# Fitting a minibinder to a four-helix bundle

The target, a four-helix bundle protein from a Deltaproteobacteria bacterium, posed a problem of mixed chemistry. Its site combined leucines, alanines and a glycine with histidines, a glutamate and several arginines. A binder had to cover the nonpolar surface without stranding the polar groups beside it. All structures and outcomes described here came from model predictions, and none was measured experimentally.

Target sequence: MRRCHLRLHLGRKKPAPSARLLLGIPIVGALPFEKLHAYQESRRLLDAVREAAISEGRLRDQALRAATSVCLNISEGAGRSGAADKARVYGIARGENCEVAAALDIALAGGLCLAEPARRGLLHARAVHALLSGLIRRFQIAG

Starting binder, 69 residues: MHHHFSPEEIVAIKEYARAEYGDSYLEEMRGVEDDPEAEQALYAALREMAKTSDGPEARRLRRVVRRRR

The two are predicted to dock like this:
């Protein structure tokens, strides 16, 4: 028993507590966007934009606004019920994602940011673009 | 982007994605497979992300990439 306990300690991690019991309030089921990897990648994109510490204020504010908009539009598309409506809203998110990528590219070219997080942000922006394109295509075909 | 990924490279990218983000990431990647440009972009992005990852799947992917022409 104690040897099994030690092996479990070394080689296993317990499942994380579910968000289903946030603040003692049971949460039944996940919200539509929570398990969507396009959303999760967009959150990593937003984090990378913050970490890039873009030094030019207008560019920084535009990048942060656009990155937030990507997350929110993915969440909205995930919550919509009609295929054509989902594809349209995911299309808006894809457009905003291109703006974020352009802002990071401008910041890198101008030496206006921390390069490592900005380049990581561009990788996340590419992942978001690809995953959104797949979602859009899926719901365009279904509509 | 007109990259071509070998079958060995694609397997290694998918193993990295599964290890890092779970099986559900692979399910979402399937939605990309009938859009070749999006698929190539995603594979390229994951390969680049793996360069700074320490997991065994990331290391295997880096070895596979070094062996191709």
């Amino acid at each position: 028993m104690r040897r099994c306990h030690l092996r479990l300690h070394l080689g296993r991690k317990k499942p994380a507590p579910s968000a289903r019991l946030l603040l003692g309030i049971p949460i039944v089921g996940a919200l539509p966007f929570e398990k969507l990897h396009a959303y999760q990648e967009s959150r990593r994109l937003l984090d990378a934009v913050r970490e890039a510490a873009i030094s030019e204020g207008r560019l920084r504010d535009q990048a942060l606004r656009a990155a937030t908009s990507v997350c929110l539009n993915i969440s909205e598309g995930a919550g919509r019920s009609g295929a054509a409506d989902k594809a349209r809203v995911y299309g808006i998110a894809r457009g905003e994602n291109c703006e974020v990528a352009a802002a990071l590219d401008i910041a890198l070219a101008g030496g206006l940011c921390l390069a490592e997080p900005a380049r990581r942000g561009l990788l996340h922006a590419r992942a978001v673009h690809a995953l959104l394109s797949g979602l859009i295509r899926r719901f365009q075909i279904a509509g | 982007m007109h990259h071509h990924f070998s079958p060995e490279e694609i397997v290694a990218i998918k193993e990295y994605a599964r290890a890092e983000y779970g099986d559900s990431y692979l399910e979402e990647m399937r939605g990309v497979e009938d859009d070749p440009e999006a698929e190539q972009a995603l594979y390229a992005a994951l390969r680049e992300m793996a360069k700074t990852s320490d997991g065994p799947e990331a290391r295997r992917l880096r070895r596979v990439v070094r062996r191709r022409r």

Each candidate was made from the best design so far, called the template, and compared with it.

## The Arg44 and Arg137 edges

The first candidate changed the binder's aspartate 35 to arginine. This loop residue had only grazed the target's Ser133 and Arg137. Predicted binding was much weaker, and no reliable bound pose emerged. A positive charge in place of a negative one may have been repelled by Arg137.

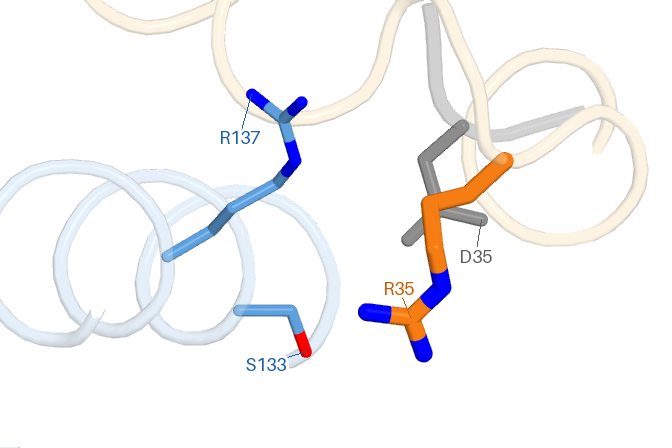
Aspartate 35 to arginine near target Ser133 and Arg137, with the old side chain gray, the new one orange and target residues blue. Only one of the repeated predictions is pictured each time, with dashes for its possible hydrogen bonds; the text counts only contacts that most of the models share.

The next candidate paired tyrosine 21 to phenylalanine with glycine 31 to leucine. Tyr21, in the binder's first helix, had rested against target Arg44, while Gly31, in the second, had scarcely reached Gly134. Predicted affinity was higher, and this became the template. Phe21 kept the Arg44 contact, and Leu31 lay across the target's Gly134, Leu135 and Arg138. The leucine plausibly filled space between two facing glycines, although neither edit was tested alone.

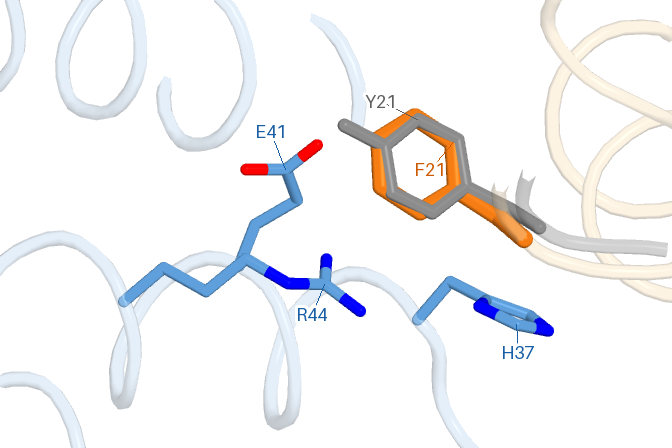
Tyrosine 21 to phenylalanine, with target His37, Glu41 and Arg44.

Leucine 31 to asparagine then came with alanine 45 to leucine. Leu31 had covered the Gly134 patch, and Ala45, in the third helix, had brushed target Leu123, Arg126 and Ala127. The pair was expected to hurt binding badly, and the model could not place the binder with confidence. Lost nonpolar contact at 31, crowding at 45, or both could have been responsible.

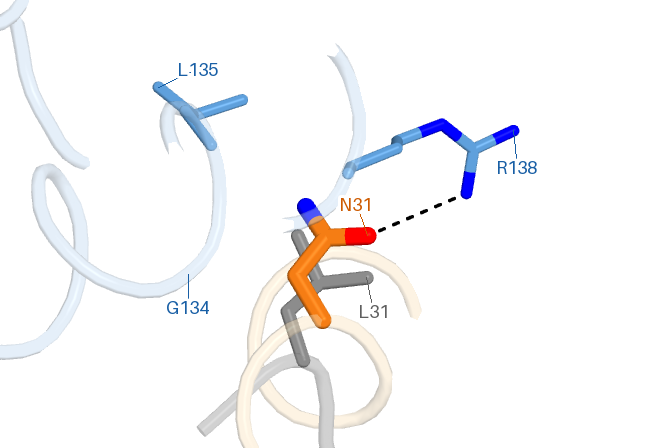
Leucine 31 to asparagine, with target Gly134, Leu135 and Arg138.

## An outlying loop and the His37 region

Another candidate changed aspartate 54 to glutamate, in a binder loop with no persistent target contact. Predicted binding was essentially unchanged, so the template stayed. Glu54 found no steady partner either, and it carried the same charge.

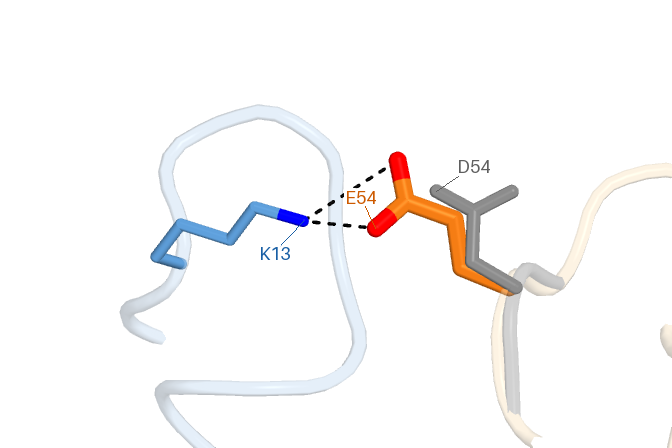
Aspartate 54 to glutamate with target Lys13, the old binder overlaid on the new pose.

In the binder's second helix, tyrosine 25 to tryptophan was combined with glutamate 28 to isoleucine. Tyr25 had packed against the target's His37 and Glu41, hydrogen bonding to Glu41 and, through its own backbone, to His37. Glu28 had leaned on target Leu36 and His37 and hydrogen bonded to the backbone of His37 and Ala38. Predicted affinity fell sharply, with no trustworthy pose. Both edits removed hydrogen-bonding groups, so their shares of the loss could not be separated.

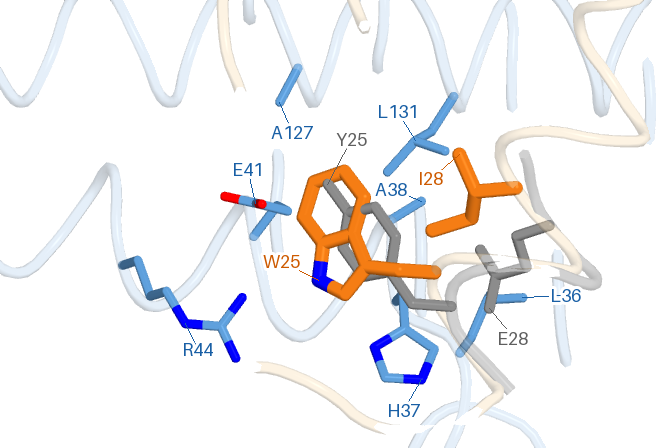
Glutamate 28 to isoleucine and tyrosine 25 to tryptophan, overlaid on the earlier pose with target Leu36, His37, Ala38, Glu41, Arg44, Ala127 and Leu131.

Glutamate 28 to lysine altered just the side chain that met those backbone groups. Predicted binding was greatly reduced, and no convincing complex formed. The target's His37 and Ala38 sat at the start of a helix, where exposed amide hydrogens and the helix dipole suit a carboxylate. Lysine, a positively charged donor, presumably could not take over that capping role.

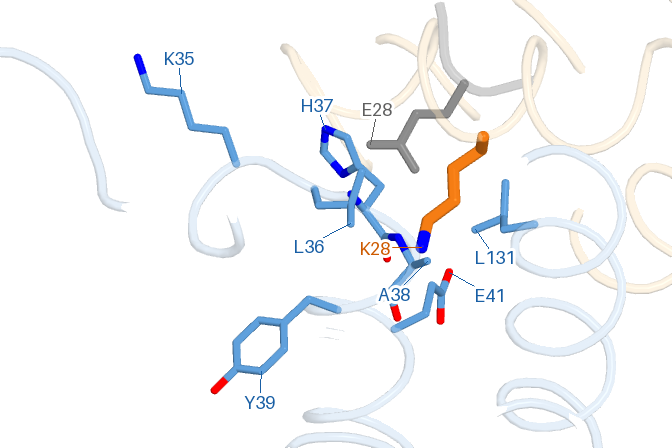
Glutamate 28 to lysine, overlaid on the earlier pose with target Lys35, Leu36, His37, Ala38, Tyr39, Glu41 and Leu131.

Tyrosine 25 to phenylalanine removed only the hydroxyl from the ring that lay against target His37 and Glu41. The result was far weaker predicted binding and no dependable pose. Since the ring remained, the hydroxyl's hydrogen bond to Glu41 was probably the critical loss.

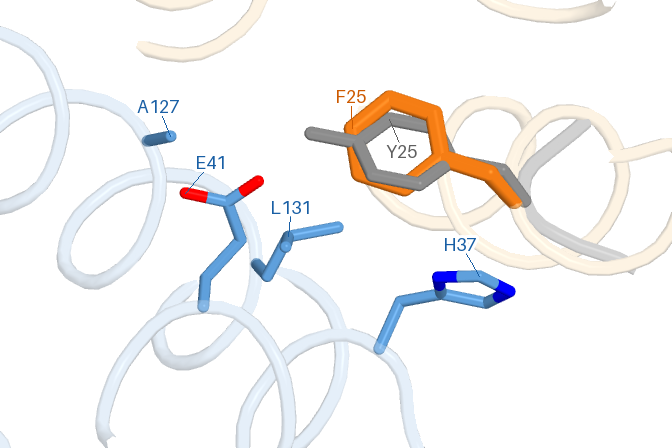
Tyrosine 25 to phenylalanine, with target His37, Glu41, Ala127 and Leu131.

Aspartate 23 to tyrosine was tried together with leucine 42 to phenylalanine. The binder's Asp23, in the second helix, had no lasting target contact, whereas Leu42, in the third, sat on target Ala127 and Ala130. This candidate was expected to reduce affinity severely, and its placement was uncertain. A rigid ring may have fitted poorly against the alanines, though an effect of Tyr23 could not be excluded.

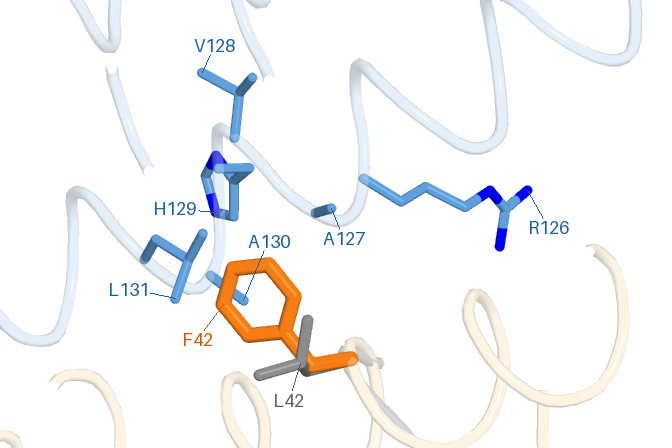
Leucine 42 to phenylalanine, overlaid on the earlier pose with target Arg126, Ala127, Val128, His129, Ala130 and Leu131.

Glutamate 28 to leucine put a hydrocarbon of similar size beside target Leu36 and the His37 and Ala38 backbone. Predicted affinity was much lower, again without a reliable pose. Leucine, lysine and isoleucine all lacked a side-chain hydrogen-bond acceptor, suggesting that packing could not substitute for the carboxylate.

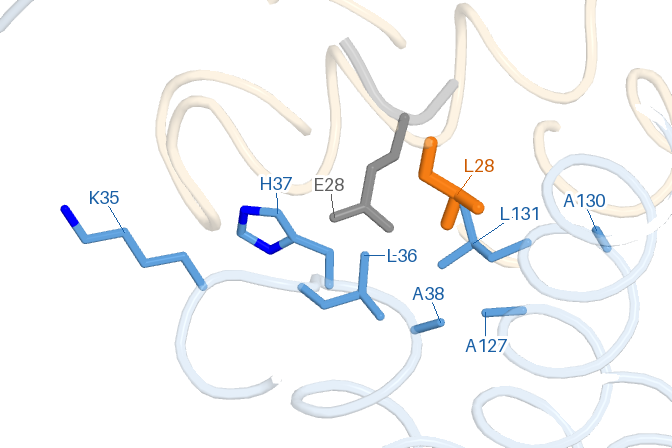
Glutamate 28 to leucine, overlaid on the earlier pose with target Lys35, Leu36, His37, Ala38, Ala127, Ala130 and Leu131.

## Around Leu123 and Glu41

The next candidate combined aspartate 35 to glutamate with alanine 45 to serine. Both binder residues had made only glancing contacts, Asp35 with target Ser133 and Arg137, and Ala45 with Leu123, Arg126 and Ala127. Predicted binding was weaker. Glu35 now lay against Arg137, and Ser45 hydrogen bonded to the Leu123 backbone. These added contacts did not explain the decline, and neither edit could be singled out.

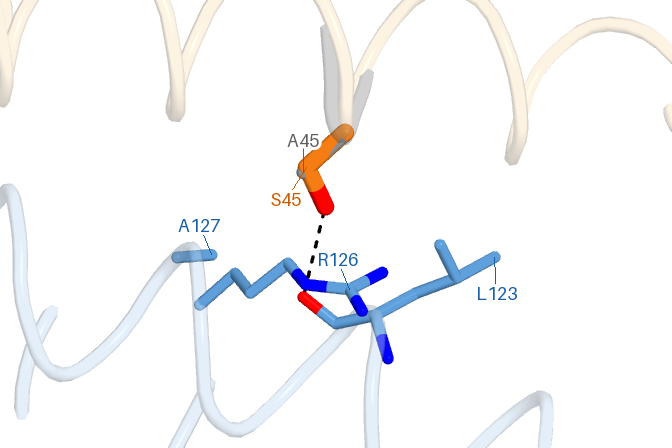
Alanine 45 to serine, with target Leu123, Arg126 and Ala127.

Glutamate 48 to aspartate shortened a third-helix side chain that had rested on target Leu123. Predicted binding improved, and the edit entered the template. Asp48 touched the same leucine, so the contacts gave no clear reason. Perhaps the shorter side chain lost less freedom on binding.

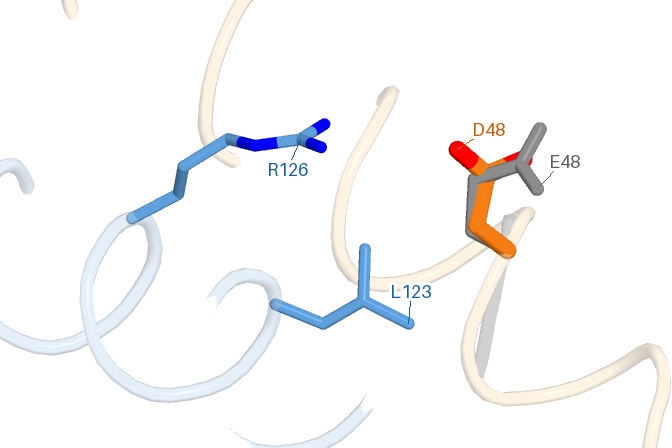
Glutamate 48 to aspartate, with target Leu123 and Arg126.

Tyrosine 25 to arginine replaced the binder's ring against target His37 and Glu41 with a flexible cation. It was expected to hurt greatly, and no credible pose was found. Arginine could in principle have paired with Glu41, but taken with phenylalanine and tryptophan, this result suggested that the site needed both ring and hydroxyl in tyrosine's geometry.

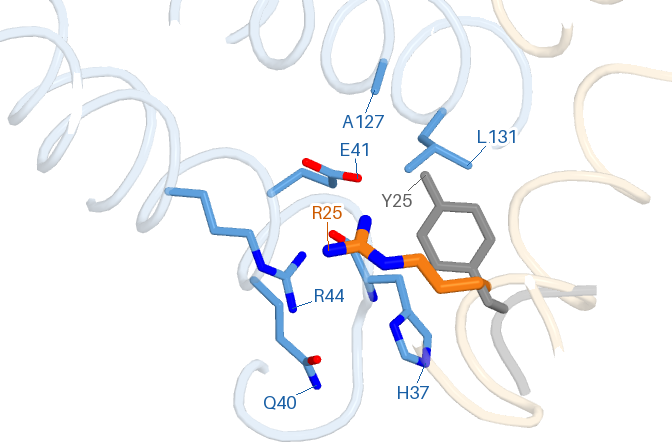
Tyrosine 25 to arginine, overlaid on the earlier pose with target His37, Gln40, Glu41, Arg44, Ala127 and Leu131.

Methionine 49 to tyrosine changed a third-helix residue that had nestled against target Leu123 and His124. Predicted affinity dropped steeply. Tyr49 kept those contacts, reached Glu41, and hydrogen bonded to both Glu41 and His124, while the binder's Leu42 gained contact with Leu131. However, the binder's Tyr25 stopped packing against Glu41, as did its Asp34 against Arg137. The new tyrosine may have competed for Glu41 and shifted the binder, costing more than its new bonds returned.

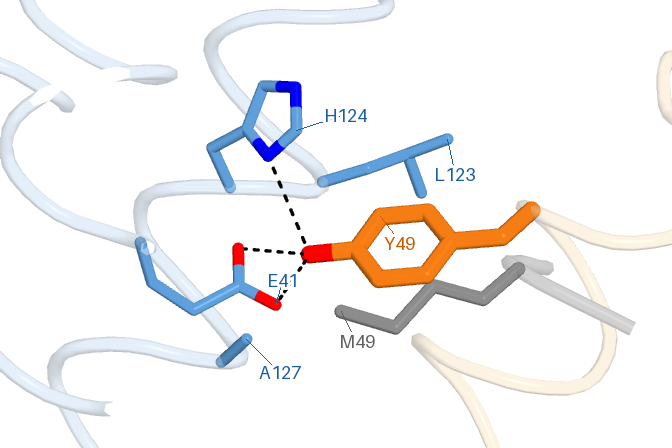
Methionine 49 to tyrosine, with target Glu41, Leu123, His124 and Ala127.

## The Ala130 to Gly134 surface

In the binder's third helix, alanine 38 to glutamine lengthened a residue that had touched target Ala130. The edit was expected to enhance affinity, and this candidate became the template. Gln38 still met Ala130 and gained no new partner, leaving the benefit unexplained, though its methylenes may have covered the alanine more fully.

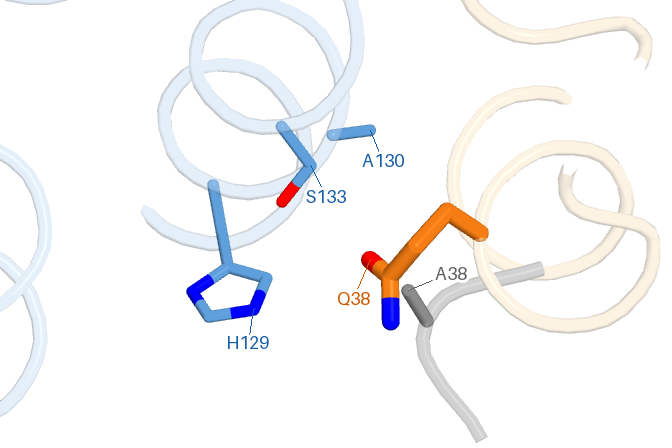
Alanine 38 to glutamine, with target His129, Ala130 and Ser133.

Valine 32 to isoleucine added one carbon to a second-helix residue seated on target Ala130 and Leu131. Predicted binding was reduced. Ile32 held on to Ala130 but lost Leu131, suggesting that the larger side chain could not settle into the same space.

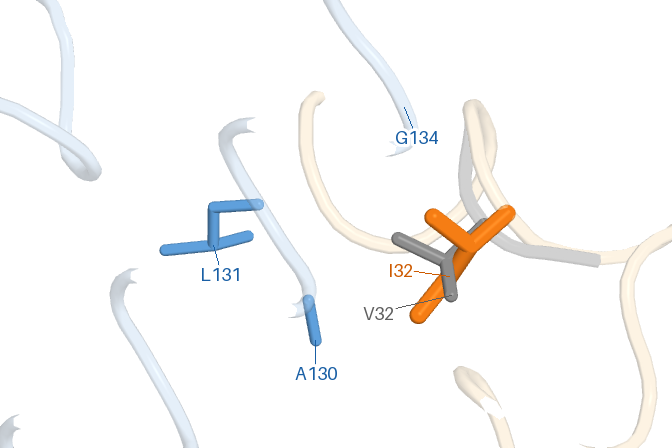
Valine 32 to isoleucine, with target Ala130, Leu131 and Gly134.

Leucine 31 to threonine put a shorter, polar residue where the binder had covered target Gly134, Leu135 and Arg138. Predicted affinity was lower. Thr31 kept Gly134 and made a backbone hydrogen bond to Arg137, but no longer reached Leu135 or Arg138. This isolated edit supported the idea that leucine's nonpolar reach mattered, consistent with the glycine and asparagine designs.

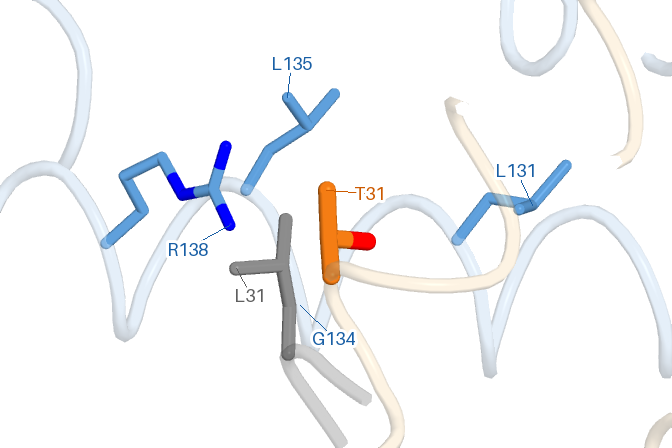
Leucine 31 to threonine, with target Leu131, Gly134, Leu135 and Arg138.

## What the target wanted

The best design carried tyrosine 21 to phenylalanine, glycine 31 to leucine, glutamate 48 to aspartate and alanine 38 to glutamine. Its predicted binding was far stronger than the starting binder's, and its interface was modelled with confidence.

Final sequence: MHHHFSPEEIVAIKEYARAEFGDSYLEEMRLVEDDPEQEQALYAALRDMAKTSDGPEARRLRRVVRRRR

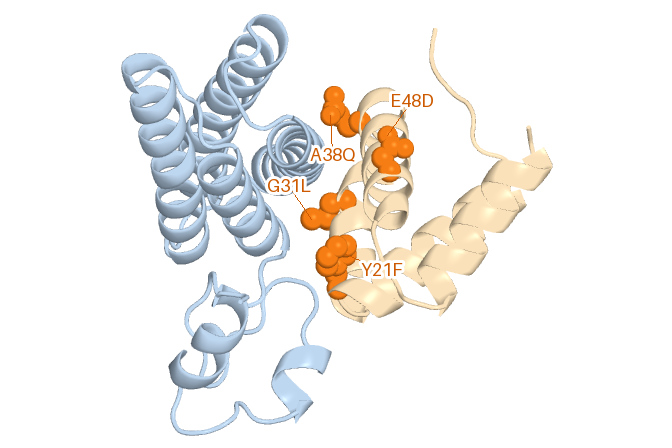
The final complex, with the target pale blue, the binder pale orange and side chains that differ from the start as orange spheres.

The predictions favored two precise polar anchors on the binder: Tyr25, with its ring and hydroxyl at target His37 and Glu41, and Glu28, with its carboxylate at the His37 and Ala38 backbone. They also favored closely fitted nonpolar side chains, with Leu31 over Gly134 and Leu135, Val32 on Ala130 and Leu131, Leu42 on the two alanines, and Met49 against Leu123 and His124. Gln38 and Asp48 were preferred for less evident reasons. The binder's Phe21, Ser24 and Asp34 completed the interface at target Arg44, His37 and Arg137, though their individual worth was untested.

The predictions argued against replacing either anchor, placing a positive charge at binder position 35, putting a polar side chain at 31, or adding bulk at 32 and 49. Larger residues at 42 and 45 were suspect, but were only tried in paired edits. Extra hydrogen bonds were no guarantee of better predicted binding, especially when they came at the expense of existing packing.